# Designing a nanobody against a Sphingorhabdus peptidoglycan endopeptidase

The target is a peptidoglycan endopeptidase from Sphingorhabdus, possibly a single domain of it: MQIRITPAVTRQQAKVAQTALDLLGVPFLLHGRSADAGLDCVGLAGLCLSAAGEDAAVPTDYRLRGQHSVRACAYFDERHFSRVSDGSVVAGDILLLEPGVRQIHLAVMTPKGAVHAHLGLGRVVATPLPLPWPTIAQWRLIGD

The starting nanobody, numbered sequentially along its chain: EVQLVESGGGLVQAGGSLRLSCVASGIGASVNNMAWYRQPPGNERDWVATIWNGGTKYADSVKGRFTVSRDNAKNTLYLQMNSLEPEDTATYYCWDYLSAIWGQGTLVTVSS

The two are predicted to dock like this:
Amino acid sequence: MQIRITPAVTRQQAKVAQTALDLLGVPFLLHGRSADAGLDCVGLAGLCLSAAGEDAAVPTDYRLRGQHSVRACAYFDERHFSRVSDGSVVAGDILLLEPGVRQIHLAVMTPKGAVHAHLGLGRVVATPLPLPWPTIAQWRLIGD
Amino acid sequence: EVQLVESGGGLVQAGGSLRLSCVASGIGASVNNMAWYRQPPGNERDWVATIWNGGTKYADSVKGRFTVSRDNAKNTLYLQMNSLEPEDTATYYCWDYLSAIWGQGTLVTVSS
């Protein structure tokens, strides 16, 4: 059966998902942190979380390289998120993926699929689920 | 600029087999990160199988019956479908994660 993206349950989850959809087409820029200049996957996640009221200073890209799924997990685990492991997908969920050895990628779940900053296409896109890469972790914002 | 063309669909009896092909062409075309989807009549498009550099994934409904593979020299993605059931009747599409495009689809009809 196809993985279903459940609509957001809370206003914050809906804001994360809607912000991701609003950023579709924004150019890719390594270390990019704004819609005007461009975004990478970390910048995309950071903007979505900031728009939902999370004051997230997202780590620089070099802090997430190498053996750094542990660091990304620590970042989210230290914040107001719960880990998702039951196979469900809700709009606003954040996925941490491993596209290659010692590489990580972040995506935001929305009703249009996984929104992520796509290096090869040079912009933020929505990709239908499932993504090809292994999922390291999935988080859901704990809302009001 | 990248184009995907599926072929190999047709009418088959339940329990039979078919092999679908998806040829990628155009500048920058590759079959490195690809998926098969299907759309049963009157239904939404459902994921079937994914292939990427790290391996393959399958929907539970097709595990053990379908095999996704590729031939990089021919820029061709394959779906080997065995032990076909009437519920496998659908239009089958290939999807390219890298170029974000769909093929035009090929119809598979499984009769009882």

Every structure and binding effect here is a computed prediction, not a measurement.

## Variant 1

Q: The starting binder has no reliable pose, so no contacts can be assigned. W52I and K57V in CDR2, with W95F and L98N in CDR3, would impair predicted recognition of the target. True?

A: True. The pose remains uncertain, so contacts cannot explain the decline.

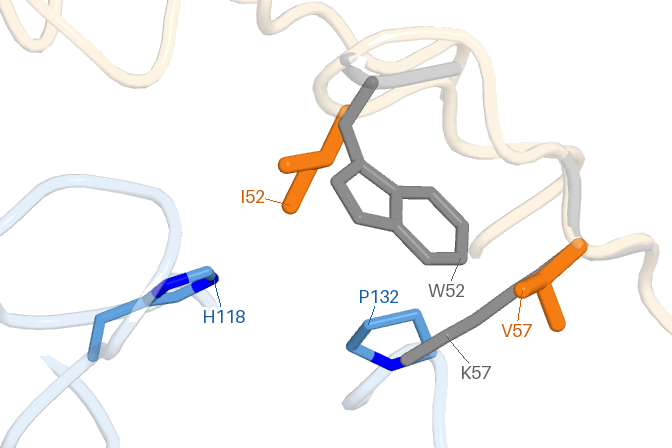
W52I and K57V near target His118 and Pro132, with the old binder laid onto the new pose, old side chains gray, new ones orange and target residues blue. In every panel, a dashed line is a polar contact in that particular model; the discussion ignores those that don't recur across predictions.

## Variant 2

Q: True or false: L98M alone, in the starting binder's CDR3, would favor predicted binding.

A: True, and this becomes the best design so far. A pose emerges in which Met98 grazes target His118 and Leu121. Flexible methionine may settle easily there, but such light contact hardly explains the gain.

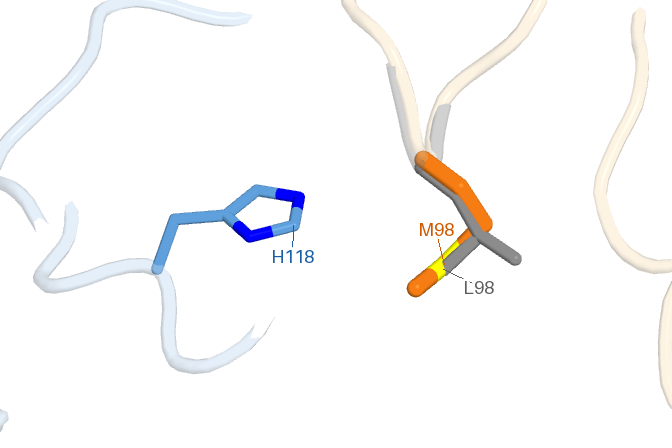
L98M beside target His118.

## Variant 3

Q: Binder Ser99 in CDR3 brushes target Leu121. What does S99G do to predicted affinity?

A: Lowers it, and the pose becomes uncertain. Glycine may loosen the loop more than this particular sequence tolerates.

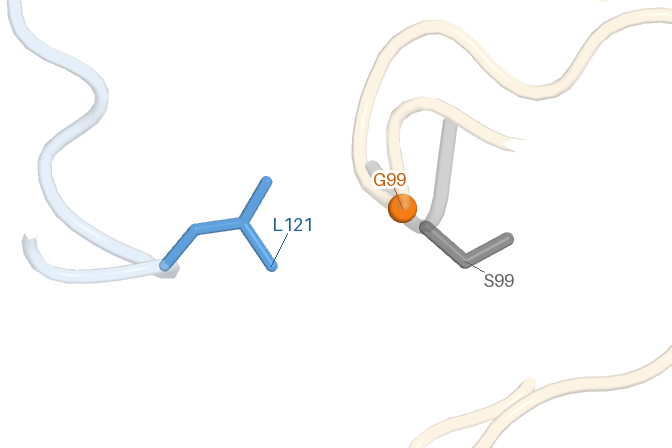
S99G beside target Leu121.

## Variant 4

Q: Binder Asn53 in CDR2 grazes target Pro99, while in CDR3 Trp95 rests on Pro128 and Ala100 grazes Leu121. N53G, W95Y and A100G would impair predicted recognition. True?

A: True, severely, and no reliable pose remains. A smaller ring may cover Pro128 less well and two glycines may add flexibility, but these effects cannot be separated.

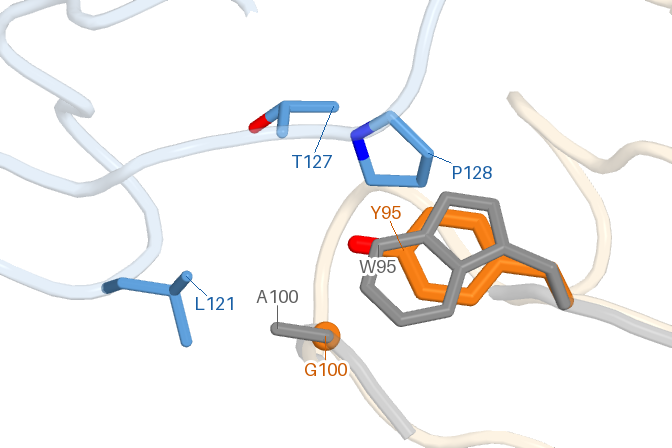
W95Y and A100G with target Leu121, Thr127 and Pro128.

## Variant 5

Q: Binder Gly55 in CDR2 makes no lasting contact, Met98 brushes target His118 and Leu121, and Ala100 brushes Leu121. True or false: G55N, M98L and A100F would favor predicted binding.

A: True, and all three carry forward. Phe100 lies against target His118, Leu121, Val125, Ala126 and Thr127. Asn55 makes no steady contact, and Leu98 touches as lightly as methionine did. Binder Trp47 gains target Met1, while packing is lost between binder Asp46, Thr50 and Trp52 and target Gln2, Pro132 and Pro134, respectively. Covering a largely nonpolar patch with a ring may help here, though that substitution is not isolated.

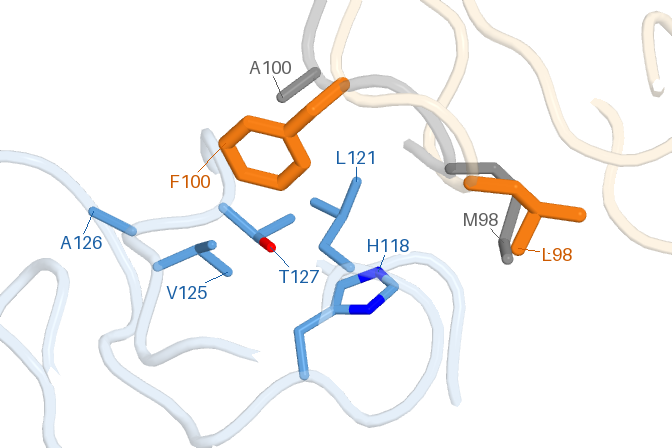
A100F and M98L with target His118, Leu121, Val125, Ala126 and Thr127.

## Variant 6

Q: Binder Trp52 sits against target Pro132 and Trp133, Trp95 against Pro128, and Phe100 across its five-residue patch. What do W52Y, W95I and F100H do to predicted affinity?

A: They lower it. Tyr52 keeps its partners and adds a hydrogen bond to Trp133, and Ile95 still meets Pro128. His100 hydrogen-bonds to Thr127 and keeps Leu121 and Val125, but loses His118 and Ala126. Binder Glu44 gains a salt bridge with target Arg4. The new polar contacts apparently cannot offset the smaller CDR3 side chains.

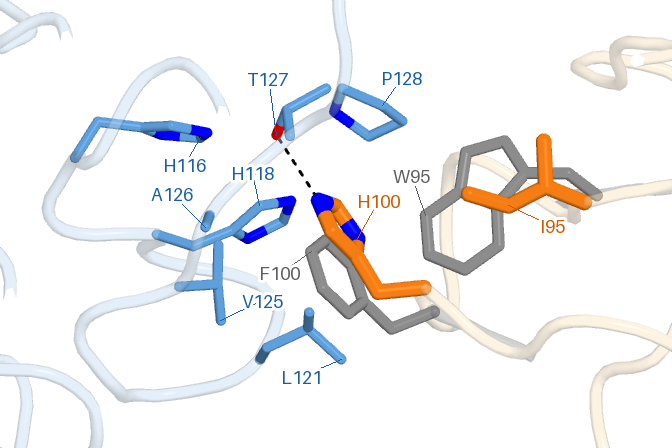
F100H and W95I with target His118, Leu121, Val125, Thr127 and Pro128.

## Variant 7

Q: Binder Lys57 lies against target Met1, Leu98 grazes His118 and Leu121, Ser99 grazes Leu121, and Phe100 covers its patch. K57D, L98I, S99D and F100L would impair predicted recognition. True?

A: True, by a wide margin, with no dependable pose. The added negative charge or a reshaped CDR3 could be responsible.

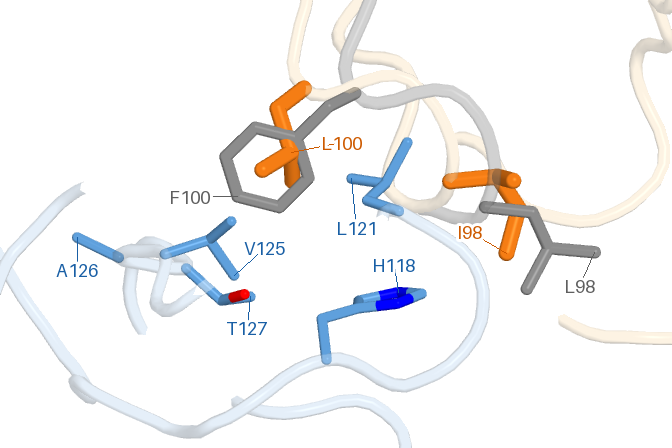
F100L and L98I with target His118, Leu121 and Val125 to Thr127.

## Variant 8

Q: Binder Tyr97 in CDR3 presses on target Thr127 and Pro132, Lys57 meets Met1, and Ser99 brushes Leu121. True or false: K57R, Y97G and S99E would favor predicted binding.

A: False; they strongly disfavor it, and the pose becomes uncertain. Removing the ring at 97 plausibly leaves a gap, though the other substitutions may contribute.

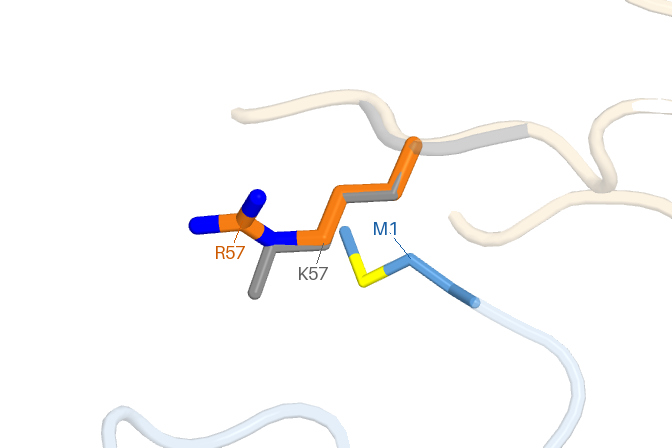
K57R near target Met1, with the variant laid onto the earlier design's pose.

## Variant 9

Q: Binder Leu98, Ser99 and Phe100 all reach target Leu121, the last most closely. What do L98I, S99G and F100R do to predicted affinity?

A: They lower it sharply, leaving no trustworthy pose. Charged arginine may suit the nonpolar patch poorly, but S99G has already hurt on its own in an earlier design.

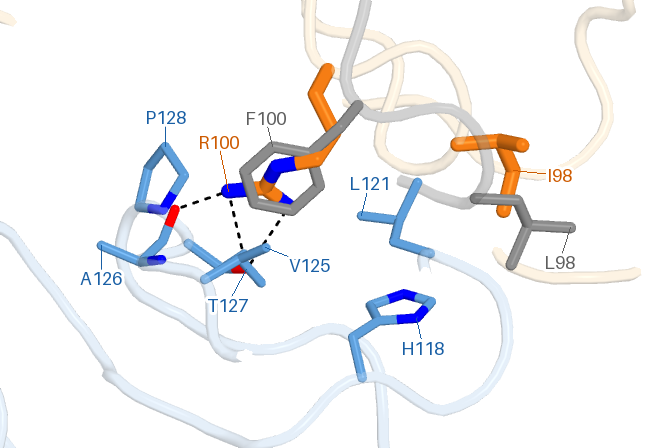
F100R and L98I with target His118, Leu121 and Val125 to Pro128.

## Variant 10

Q: Binder Thr50 in CDR2 grazes target Pro132, Ser99 grazes Leu121, and Phe100 covers its patch. T50R, S99M and F100T would impair predicted recognition. True?

A: True, greatly, and no pose is convincing. A long, charged arginine might crowd Pro132, but no single cause can be identified.

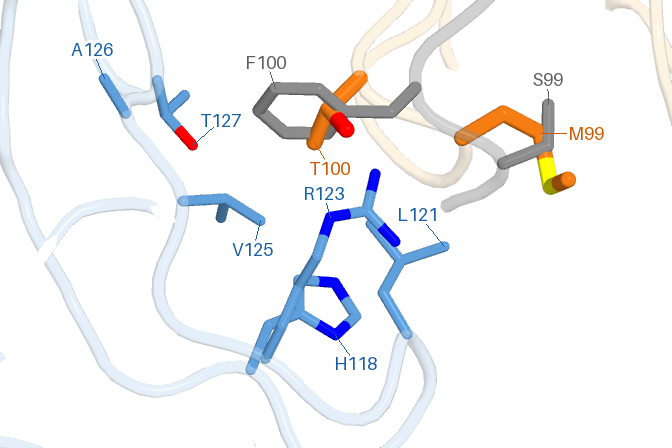
F100T and S99M with target His118, Leu121, Arg123 and Val125 to Thr127.

## Variant 11

Q: Binder Ser30 in CDR1 has no steady target partner. True or false: S30N would favor predicted binding.

A: False; binding is about the same, so the substitution is not kept. Asn30 also finds no partner, which probably explains the indifference, although binder Trp47 and Trp102 lose their packing with target Met1 and Pro128, respectively.

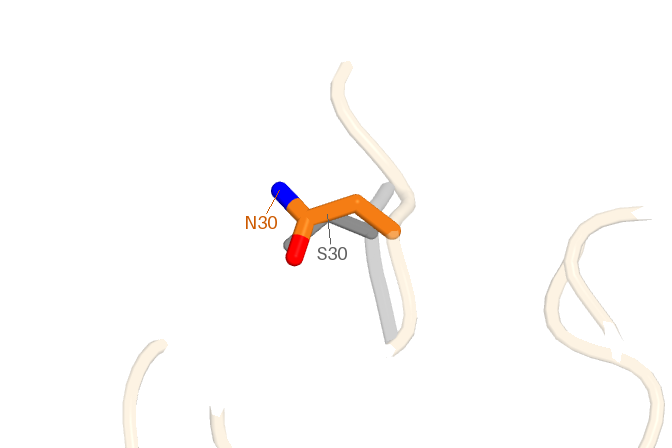
S30N, with no target residue close enough to draw.

## Variant 12

Q: Binder Ser30 has no partner, Tyr97 meets target Thr127 and Pro132, Ser99 brushes Leu121, and Phe100 covers its patch. What do S30N, Y97F, S99N and F100P do to predicted affinity?

A: They leave it roughly unchanged and are not kept. The pose, however, differs. Phe97 meets target Val125 and forms a backbone-to-backbone hydrogen bond with Ala126, while Pro100 contacts Leu24, Lys112 and Ala126. Asn30 and Asn99 have no steady partners. The new contacts may simply compensate for the old.

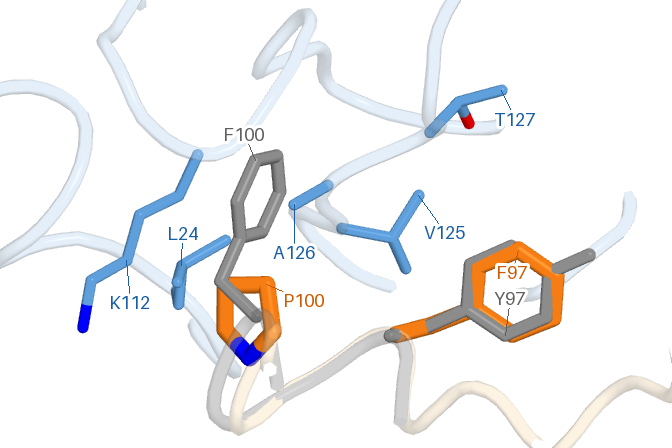
F100P and Y97F with target Leu24, Lys112 and Val125 to Thr127, the old binder laid onto the new pose.

## Variant 13

Q: Again binder Ser30 is free, Tyr97 meets target Thr127 and Pro132, and Phe100 covers its patch. S30N, Y97F and F100A would impair predicted recognition. True?

A: Not true; recognition improves, and all three carry forward. Phe97 keeps both partners, Ala100 contacts only Val125, and Asn30 remains free. In the binder's framework, Tyr37 gains packing with target Leu129 and Glu44 a salt bridge with Arg4. Since S30N alone was neutral, the CDR3 pair probably matters, perhaps by letting the framework sit closer. A large side chain at 100 is evidently dispensable.

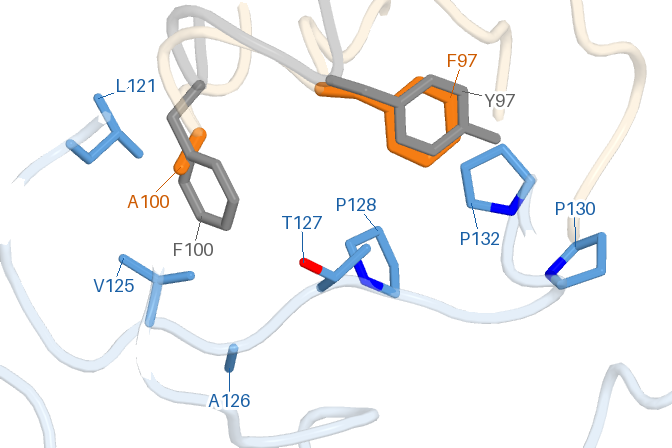
Y97F and F100A with target Leu121, Val125, Thr127 and Pro132.

## Variant 14

Q: Binder Trp95 rests on target Pro128 and Phe97 on Thr127 and Pro132. Leu98 grazes His118 and Leu121, and Ser99 grazes Leu121 and Arg123. True or false: W95L, F97L, L98F and S99G would favor predicted binding.

A: False; they disfavor it heavily, and the pose is no longer reliable. Flat rings stack well against proline, so losing two is a likely cause.

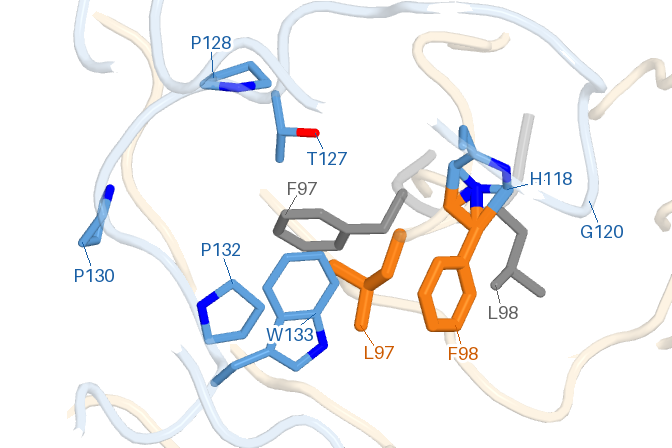
F97L and L98F with target His118, Thr127, Pro128, Pro130 and Pro132.

## Variant 15

Q: Binder Phe97 still meets target Thr127 and Pro132, with Leu98 and Ser99 lightly touching around Leu121. What do F97I, L98R and S99N do to predicted affinity?

A: They lower it steeply, with no credible pose. Branched isoleucine may be a poor replacement for a ring, though it is not tested alone.

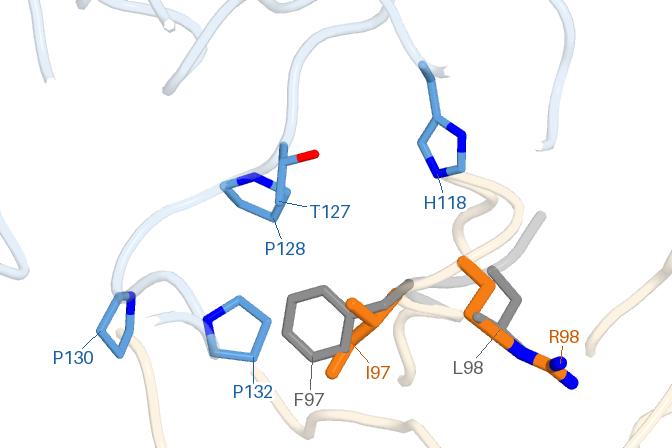
F97I and L98R with target His118, Thr127, Pro128 and Pro132, the variant laid onto the earlier design's pose.

## Variant 16

Q: Binder Trp52 meets target Pro132 and Trp133, and Phe97 meets Thr127 and Pro132. Leu98 brushes His118 and Leu121, and Ser99 brushes Leu121 and Arg123. W52Y, F97W, L98D and S99G would impair predicted recognition. True?

A: Not true; recognition improves, and all four are kept. Tyr52 retains its packing and hydrogen-bonds to Trp133, and Trp97 adds Pro128 to its partners. Asp98 still grazes His118 and Leu121, and Gly99 only Leu121. Binder Trp95 gains target Thr127, and Trp47 a backbone hydrogen bond to Gln2. Broader aromatic packing may drive the gain and make glycine tolerable, but no substitution can be credited alone.

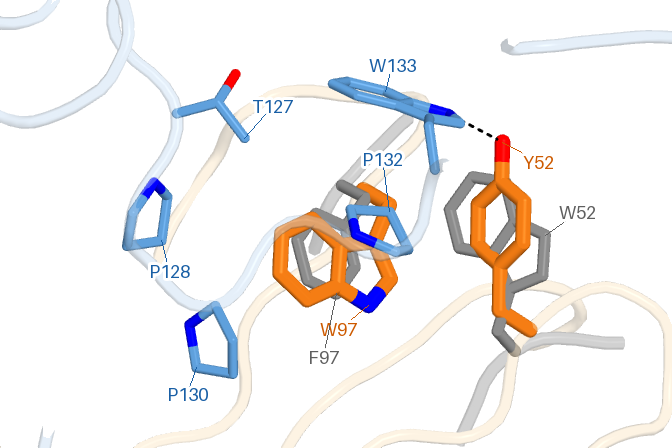
F97W and W52Y with target Thr127, Pro128, Pro130, Pro132 and Trp133.

## The best design and what the target favors

Variant 16 is the best overall. It is predicted to bind far better than the start, with moderate confidence in its interface, and differs by S30N, W52Y, G55N, Y97W, L98D and S99G.

Its sequence: EVQLVESGGGLVQAGGSLRLSCVASGIGANVNNMAWYRQPPGNERDWVATIYNGNTKYADSVKGRFTVSRDNAKNTLYLQMNSLEPEDTATYYCWDWDGAIWGQGTLVTVSS

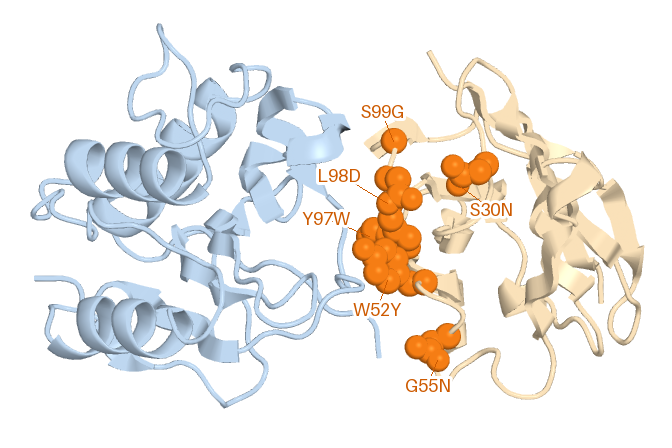
The final complex, with the target pale blue, the binder pale orange and side chains that differ from the start as orange spheres.

The predictions favor aromatic side chains along the target's proline-rich stretch from Thr127 to Trp133. Binder Trp95 and Trp97 cover Thr127 and Pro128, with Trp97 also reaching Pro132. Tyr52 packs against Pro132 and Trp133 and offers a hydrogen bond.

The binder's framework supplies much of the rest. Tyr37 meets target Pro128 and Leu129 and hydrogen-bonds to the Leu129 backbone, Trp47 meets Pro130 and Gln2, and Trp102 meets Pro128. Acidic Glu44 and Asp46 pair with target Arg4. These positions are never substituted, so their importance is inferred from contacts.

At binder position 100, alanine against target Val125 suffices. Positions 98 and 99 touch lightly and depend on their neighbors, while 30 and 55 make no steady contact. The predictions argue against replacing Trp95 or removing the ring at 97: every variant doing either fares worse, although always alongside other substitutions.